Design review of a nanobody against a prolyl-tRNA synthetase associated domain protein

A phenylalanine on a target loop was the landmark of this site, with residues from every CDR of the starting nanobody gathered around it. The target was a prolyl-tRNA synthetase associated domain-containing protein from the Terrabacteria group. All structures and binding effects described here were computed, not measured.

Target sequence: MNKQEIFDFVDKQEIWHEVTEHEAAFTMEEALNMEMPYPDREAKNLFVRDDKKQNYYLITVCGPKRVQLKEFKKAQGTRRLSFASAEDLKEMLDVLPGSVSPLGLLNNEECNVKLFLDEEFVQGSGIIGIHPNENTATIWMKTEDLLTMIRRHGNEAQVVEL

Starting nanobody: EVQLLESGGGEVQPGGSLRLSCAASGFTFSLYLLSWYRQAPGKQREWVSIIDGNGNTKYAESVKGRFTISRDNAKNTLYLQMSSLRAEDTAVYYCARPDQAYYFFLPSYAAYWGQGTLVTVKP

Predicted starting complex, target first:
């Protein structure tokens, strides 16, 4: 699913959502400086794999937070982790590195990528801002609706402290 | 092995135009962020422009409206079309494949650089 297909899919879910169209943000600083309707609900995403290339994870975290992969490994009991390649992203999620989103999991036909979602997104307003598989827009929706869509697709999703 | 080979530099009059090219090999070109940097004599290297695999672009304020970045994924080639050139644009221009840690561009962490091509805008 590309940007427009994601918009069409989300519209068919009959859930509350808002869309903000914007310029591509290539740095964290650019993303944080944009005027957004829910600025504390923006997500960033890390697509990681273990050292055996057997397990792939998508880590969705509040934009300003920094995830230390060594600490994540210890907390979640994984093997040693590194960033997956742009080739892995294209093959498994059909997205480019700057456009990674939990909605890319809807392209994961094998359903073998596990989502780890920052618990902060289920707290407060319960809103998350994510890309429609392209970094020129942000979809705002309830975090629980996102989790429902991903789990219905077939991927494992776990809410974690990050 | 990742290789980035710039060409198209030279001398140009103020107000003139130049097109830089960067031939890339050793990676799946269409999937990666690509950027231009420049370094004037005695100055720090500075970011000029960036383009993603979908063709989305960004420019440093100093070149906005005068420079155009583009890519030809079929030819594995990155371009920088420069127009309305000024003396301050005199620099060695570098093609780069940025570090994509956290799937953001990190300007301080370019993973691969070309050798550079000199652009001189005559006084």
């Amino acid at each position: 699913m590309n940007k427009q297909e994601i918009f069409d899919f989300v519209d068919k879910q009959e859930i509350w959502h808002e869309v903000t169209e914007h310029e591509a943000a290539f740095t964290m600083e650019e993303a944080l400086n944009m005027e957004m309707p829910y600025p504390d609900r923006e997500a960033k995403n890390l697509f990681v794999r273990d050292d055996k290339k057997q397990n792939y994870y998508l880590i969705t975290v509040c934009g300003p937070k920094r995830v230390q992969l060594k600490e994540f490994k210890k907390a979640q009991g994984t093997r040693r982790l590194s960033f997956a390649s742009a080739e892995d992203l294209k093959e498994m999620l059909d997205v480019l590195p700057g456009s990674v989103s939990p909605l890319g999991l809807l392209n994961n036909e094998e359903c073998n990528v596990k989502l780890f979602l920052d618990e902060e997104f289920v707290q407060g307003s319960g809103i998350i801002g994510i890309h429609p598989n392209e970094n020129t827009a942000t979809i705002w929706m309830k975090t629980e609706d996102l989790l429902t869509m991903i789990r219905r697709h077939g991927n494992e999703a776990q809410v974690v402290e990050l | 092995e990742v290789q980035l080979l710039e060409s198209g530099g030279g001398e140009v009059q103020p107000g003139g135009s130049l097109r830089l090219s960067c031939a890339a090999s050793g990676f799946t070109f269409s999937l990666y962020l690509l950027s231009w940097y420049r370094q004037a004599p005695g100055k720090q290297r500075e970011w000029v422009s960036i383009i993603d695999g979908n063709g989305n672009t960004k420019y440093a304020e100093s070149v906005k409206g005068r420079f155009t970045i583009s890519r030809d994924n079929a030819k594995n080639t990155l371009y920088l079309q420069m127009s309305s050139l000024r003396a301050e644009d005199t620099a060695v221009y570098y093609c780069a494949r940025p570090d994509q840690a956290y799937y953001f561009f990190l300007p301080s962490y370019a993973a691969y650089w070309g050798q550079g091509t000199l652009v001189t805008v005559k006084p």

Numbering ran sequentially along each chain, without an antibody scheme. At the start, the binder's Leu33, Ile50, Asp52, Lys58 and Phe105 surrounded that target residue, Phe26. CDR1 lay against the target helix carrying Ala86 and Glu87, while CDR3 reached the strand running from Lys44 to Phe47.

The first step was p.Leu31Phe/p.Asp52Gly, after which predicted binding was greatly reduced. The binder's Leu31 had rested on target Ala86, Glu87 and Lys90, and its Asp52 on target Phe26. The variant could not be placed reliably. Crowding at the helix and the loss of a side chain beside Phe26 were both plausible causes.

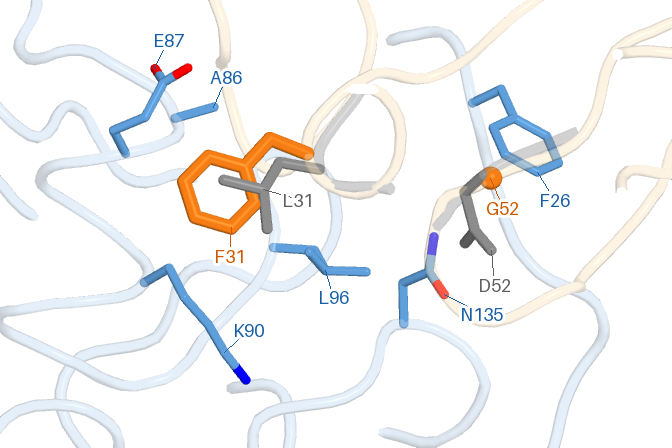
Mutations p.Leu31Phe/p.Asp52Gly laid onto the earlier pose, with old side chains gray, new ones orange, and target residues including Phe26, Glu87 and Lys90 blue. Here and below, any dashes link polar atoms that lie close in one sampled model; some don't hold up in repeat predictions, and the text doesn't count them.

For this binder, p.Asp52Asn hindered predicted binding. Asparagine touched target Phe26 as aspartate had, but the pose shifted. Since the two are nearly the same size, the result suggested that the carboxylate's charge or hydrogen bonding mattered.

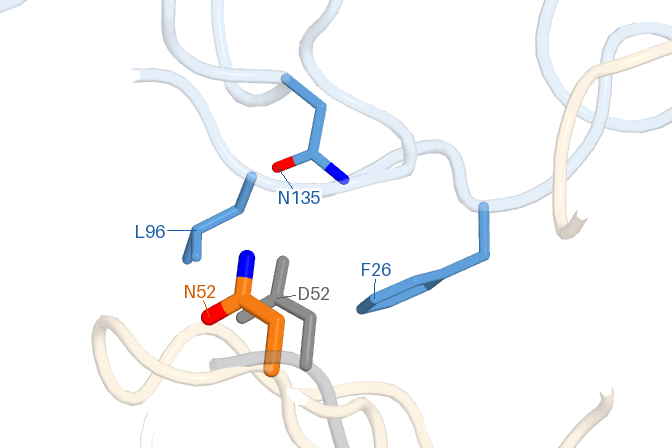
Mutation p.Asp52Asn beside target Phe26, Leu96 and Asn135.

The computed effect of p.Tyr32Phe/p.Tyr102Val/p.Phe104Leu was unfavorable for binding, and no dependable pose emerged. The binder's Tyr32 had hydrogen-bonded to target Glu87, and its Tyr102 to the backbone of target Val67. Both hydroxyls were removed, along with the ring lying on target Thr27, Met28 and Lys44, so no single loss could be blamed.

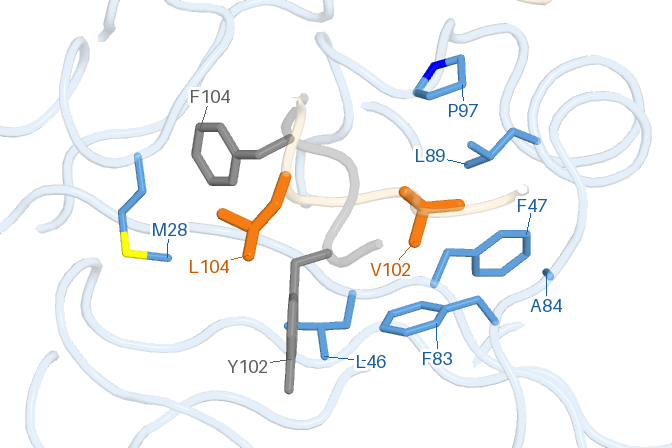
Mutations p.Tyr102Val/p.Phe104Leu laid onto the earlier pose, near target Met28, Leu46 and Phe83.

Predicted binding after p.Pro107Arg was essentially unchanged. Proline had leaned on target Thr27, whereas arginine found no consistent partner, which suggested that the proline contact contributed little. The starting design remained the baseline.

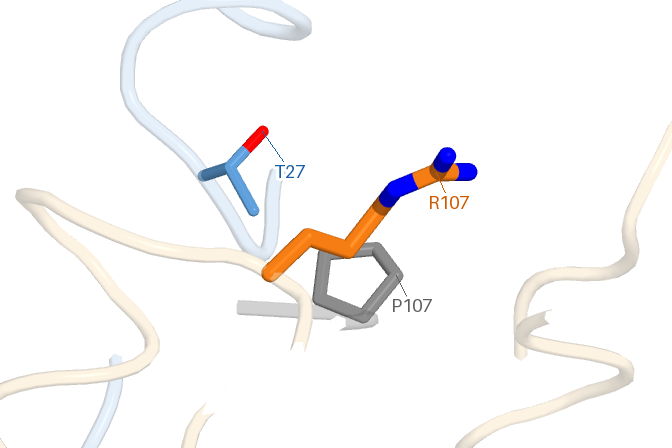
Mutation p.Pro107Arg beside target Thr27.

The pair p.Asn56Tyr/p.Phe104Met hindered modelled binding. The binder's Tyr56 kept target Ala24 and reached Thr136, but lacked asparagine's hydrogen bond to Asn135. Its Met104 gained a backbone hydrogen bond with target Met28 while losing Lys44. Contacts with target Glu30 and Pro97 also changed elsewhere, and the gains apparently did not cover the losses.

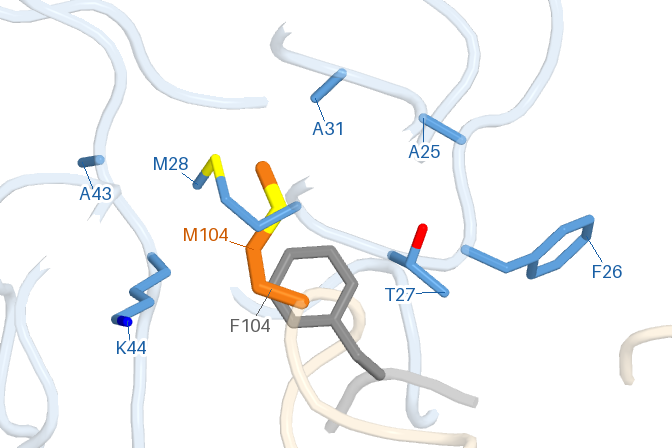
Mutation p.Phe104Met among target Phe26, Thr27, Met28 and Lys44.

The computed effect of p.Tyr32Arg was strongly unfavorable for binding. Tyrosine had covered target Ala86 and Glu87 and hydrogen-bonded to the latter. Although arginine can pair with glutamate, the variant had no credible placement, suggesting that opposite charge could not replace the fit of the ring and its hydroxyl.

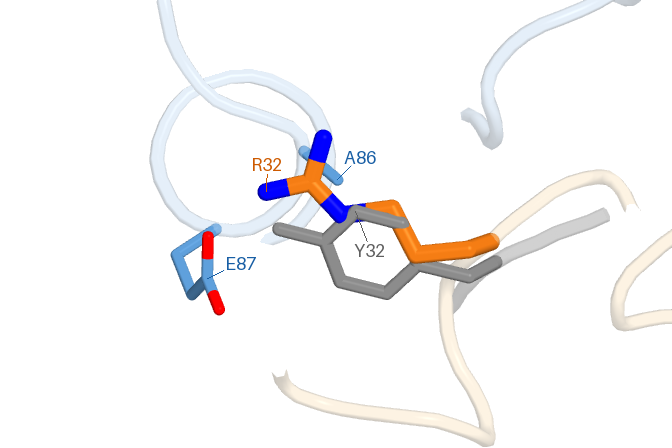
Mutation p.Tyr32Arg beside target Ala86 and Glu87.

Predicted binding after p.Leu33Met/p.Asp52Tyr fell sharply. Both original side chains had pressed against target Phe26, and the new pose was uncertain. Tyrosine may have been too bulky for that space, though a contribution from methionine could not be excluded.

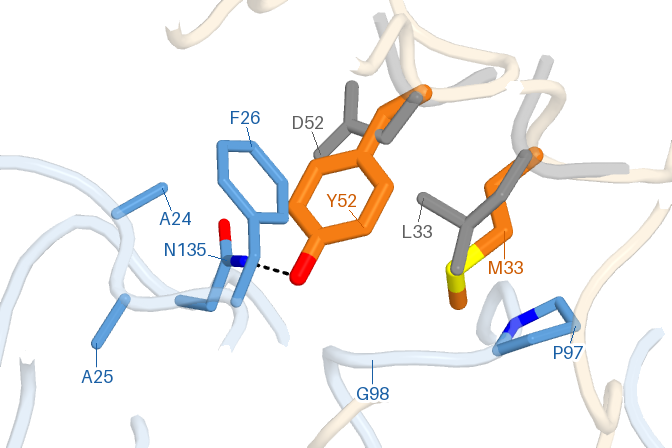
Mutations p.Leu33Met/p.Asp52Tyr near target Phe26, Pro97 and Asn135.

For this binder, p.Leu31Val/p.Gln100Glu/p.Tyr103Ser helped predicted binding, and the variant became the baseline. The binder's Tyr103 had occupied a hydrophobic patch formed by target Leu46, Phe47, Phe83, Leu89, Pro97 and Val100. Serine instead lay against target Lys44 and hydrogen-bonded to the backbone of Asn45, including a main-chain pairing. A small residue may have let CDR3 settle along the strand. However, the binder's Val31 also traded target Glu87 for Leu96, and its Glu100 added target Ala86, so the credit belonged to the set.

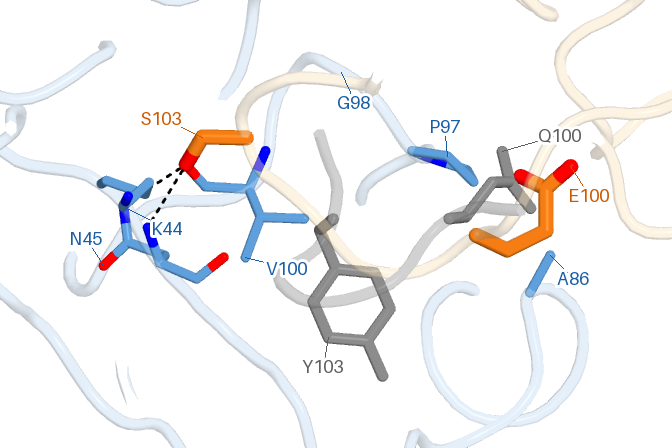
Mutations p.Gln100Glu/p.Tyr103Ser, with the old binder laid onto the new pose, near target Lys44, Asn45, Ala86 and Pro97.

The computed effect of p.Lys58Tyr/p.Phe104Ser was very unfavorable for binding, leaving no trustworthy pose. The binder's Lys58 had formed a salt bridge with target Glu23, and its Phe104 had nestled among target Ala25 to Met28, Ala31 and Lys44. Removing a charge pair and a well-enclosed ring together probably took away too much support.

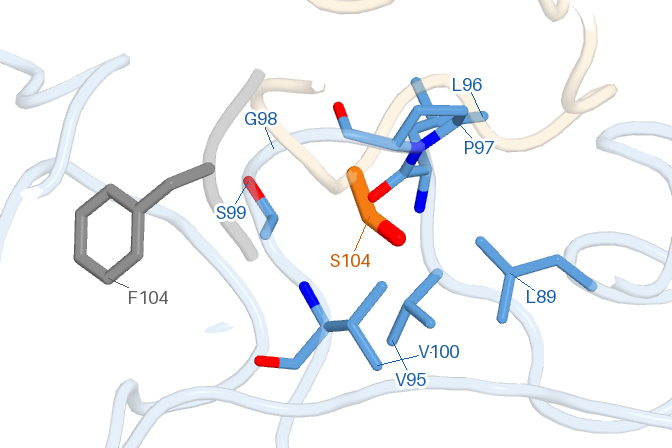
Mutation p.Phe104Ser laid onto the earlier pose, with target Leu89 and Val95 to Val100.

Predicted binding after p.Phe104Tyr/p.Pro107Arg was improved, and both mutations were carried forward. Tyrosine kept all of phenylalanine's neighbors, while arginine lay on target Thr27 and formed a salt bridge with Glu30. The binder's Lys58 also gained a hydrogen bond to the backbone of target Ala24. The salt bridge was an appealing explanation, but arginine alone had been neutral in the starting design, so any benefit from it seemed to depend on the surrounding mutations.

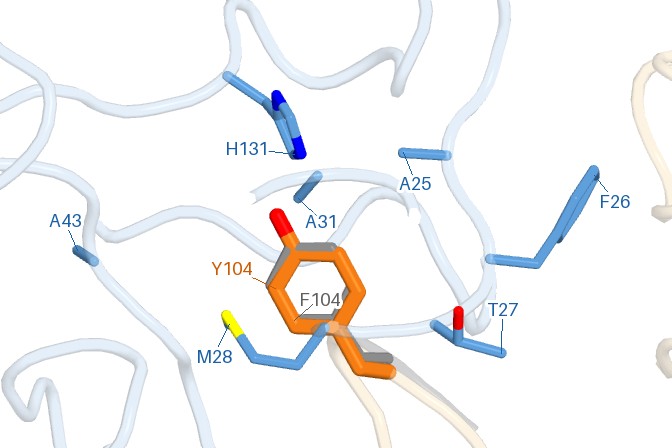
Mutation p.Phe104Tyr among target Phe26, Met28, Ala31 and His131.

The pair p.Asn54His/p.Ser103Asp was predicted to be binding-neutral and was not kept. Histidine made fuller contact with target Leu96 and Glu134, which asparagine had only grazed. Aspartate still hydrogen-bonded to target Asn45 but lacked serine's main-chain pairing with it. The binder's Tyr104 gained a hydrogen bond to target His131 and lost touch with Phe26. These exchanges appeared to cancel.

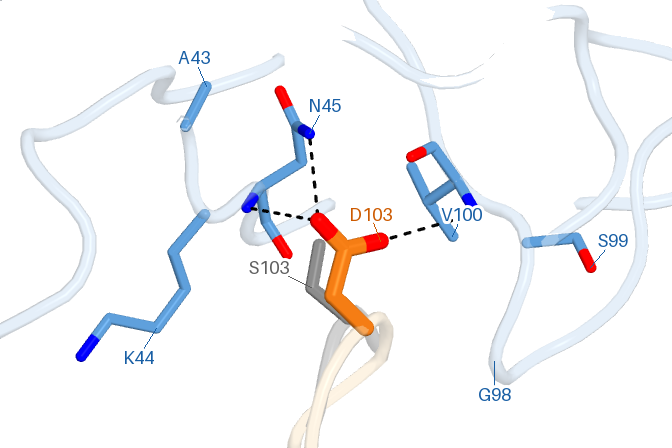
Mutation p.Ser103Asp beside target Lys44, Asn45 and Val100.

The computed effect of p.Glu100Phe/p.Tyr104His was unfavorable for binding. Phenylalanine reached target Pro97, whereas glutamate had only brushed Phe83. Histidine hydrogen-bonded to target Asn45 and His131 but gave up tyrosine's packing on Ala25 to Met28 and Ala31. The pose shifted, and backbone hydrogen bonds involving target Glu87 and Gly98 disappeared. The new polar contacts seemed a poor exchange for the earlier fit.

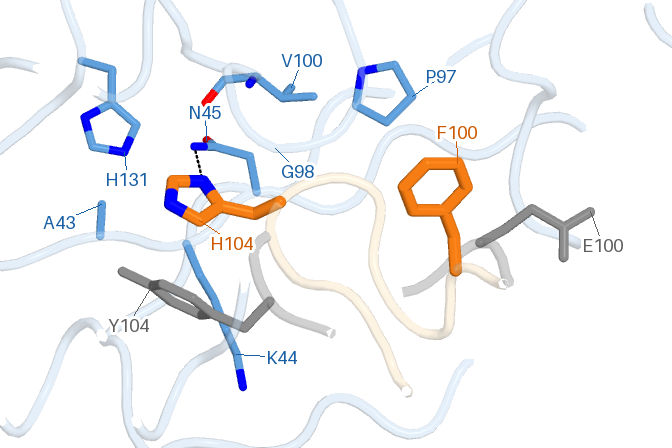
Mutations p.Glu100Phe/p.Tyr104His, with the old binder laid onto the new pose, near target Asn45, Pro97 and His131.

Predicted binding after p.Gly53Met/p.Glu100Asp/p.Ser103Asp was greatly reduced, and the complex could not be modelled with confidence. The binder's Gly53 and Glu100 had scarcely met target Leu96 and Phe83, respectively, and aspartate had already been tolerated in place of the serine at target Asn45. The contacts did not explain so large a drop, though replacing glycine might have strained CDR2.

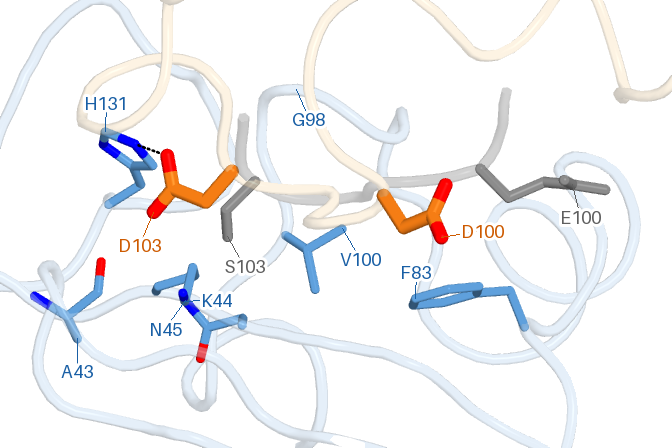
Mutations p.Glu100Asp/p.Ser103Asp near target Lys44, Asn45 and Phe83.

For this binder, p.Asp52Glu severely hindered predicted binding. In the baseline, aspartate sat against target Phe26 and hydrogen-bonded to Asn135. Glutamate preserved the charge and added only a methylene, yet no convincing pose remained. Together with the asparagine result, this implied that both length and chemistry mattered here.

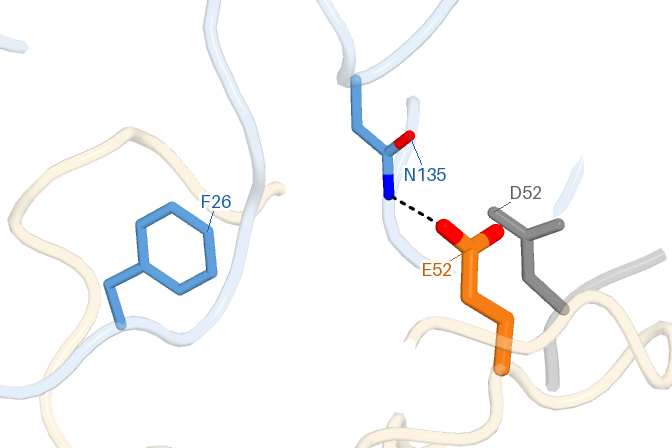
Mutation p.Asp52Glu beside target Phe26 and Asn135.

The computed effect of p.Tyr102Gly was favorable for binding, and the mutation was kept. Glycine gave up the ring's contact with target Phe83 but retained the main-chain hydrogen bond with Gly98. On either side, the binder's Ala101 gained target Leu89, and its Ser103 gained a hydrogen bond to the backbone of target Val100. Less bulk or greater backbone freedom probably let the loop seat more closely.

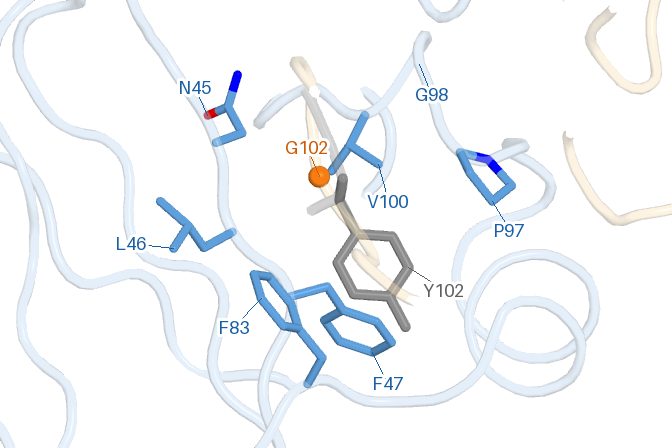
Mutation p.Tyr102Gly among target Phe47, Phe83, Gly98 and Val100.

That step produced the best design, p.Leu31Val/p.Gln100Glu/p.Tyr102Gly/p.Tyr103Ser/p.Phe104Tyr/p.Pro107Arg. It was predicted to bind far better than the start, with a confidently modelled interface.

Final nanobody: EVQLLESGGGEVQPGGSLRLSCAASGFTFSVYLLSWYRQAPGKQREWVSIIDGNGNTKYAESVKGRFTISRDNAKNTLYLQMSSLRAEDTAVYYCARPDEAGSYFLRSYAAYWGQGTLVTVKP

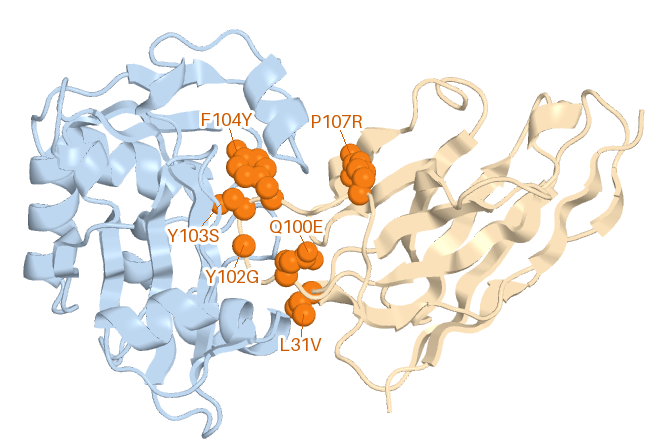
The final complex, with the target pale blue, the binder pale orange and side chains that differ from the start as orange spheres.

Overall, the predictions favored a binder that enclosed target Phe26 and laid a slim CDR3 along the target's strand. Around Phe26, the binder's Asp52 was the clearest requirement: asparagine and glutamate were each unfavorable alone, as were combinations containing glycine or tyrosine. The favored designs also kept the binder's hydrophobic Leu33, its Asn56 for target Asn135 and its Lys58 for target Glu23, though none was tested alone. At the helix, they kept binder Tyr32 against target Glu87, with a modest aliphatic residue at position 31.

In CDR3, the predictions favored the small Ala101, Gly102 and Ser103, whose backbones paired with target Phe47, Gly98 and Asn45, respectively. They also favored phenylalanine or tyrosine at binder position 104 and, in that setting, Arg107 facing target Glu30. The changes to avoid were replacing Asp52, putting arginine at position 32 and, on the evidence of combined mutations only, exchanging the ring at 104 for leucine, methionine, serine or histidine.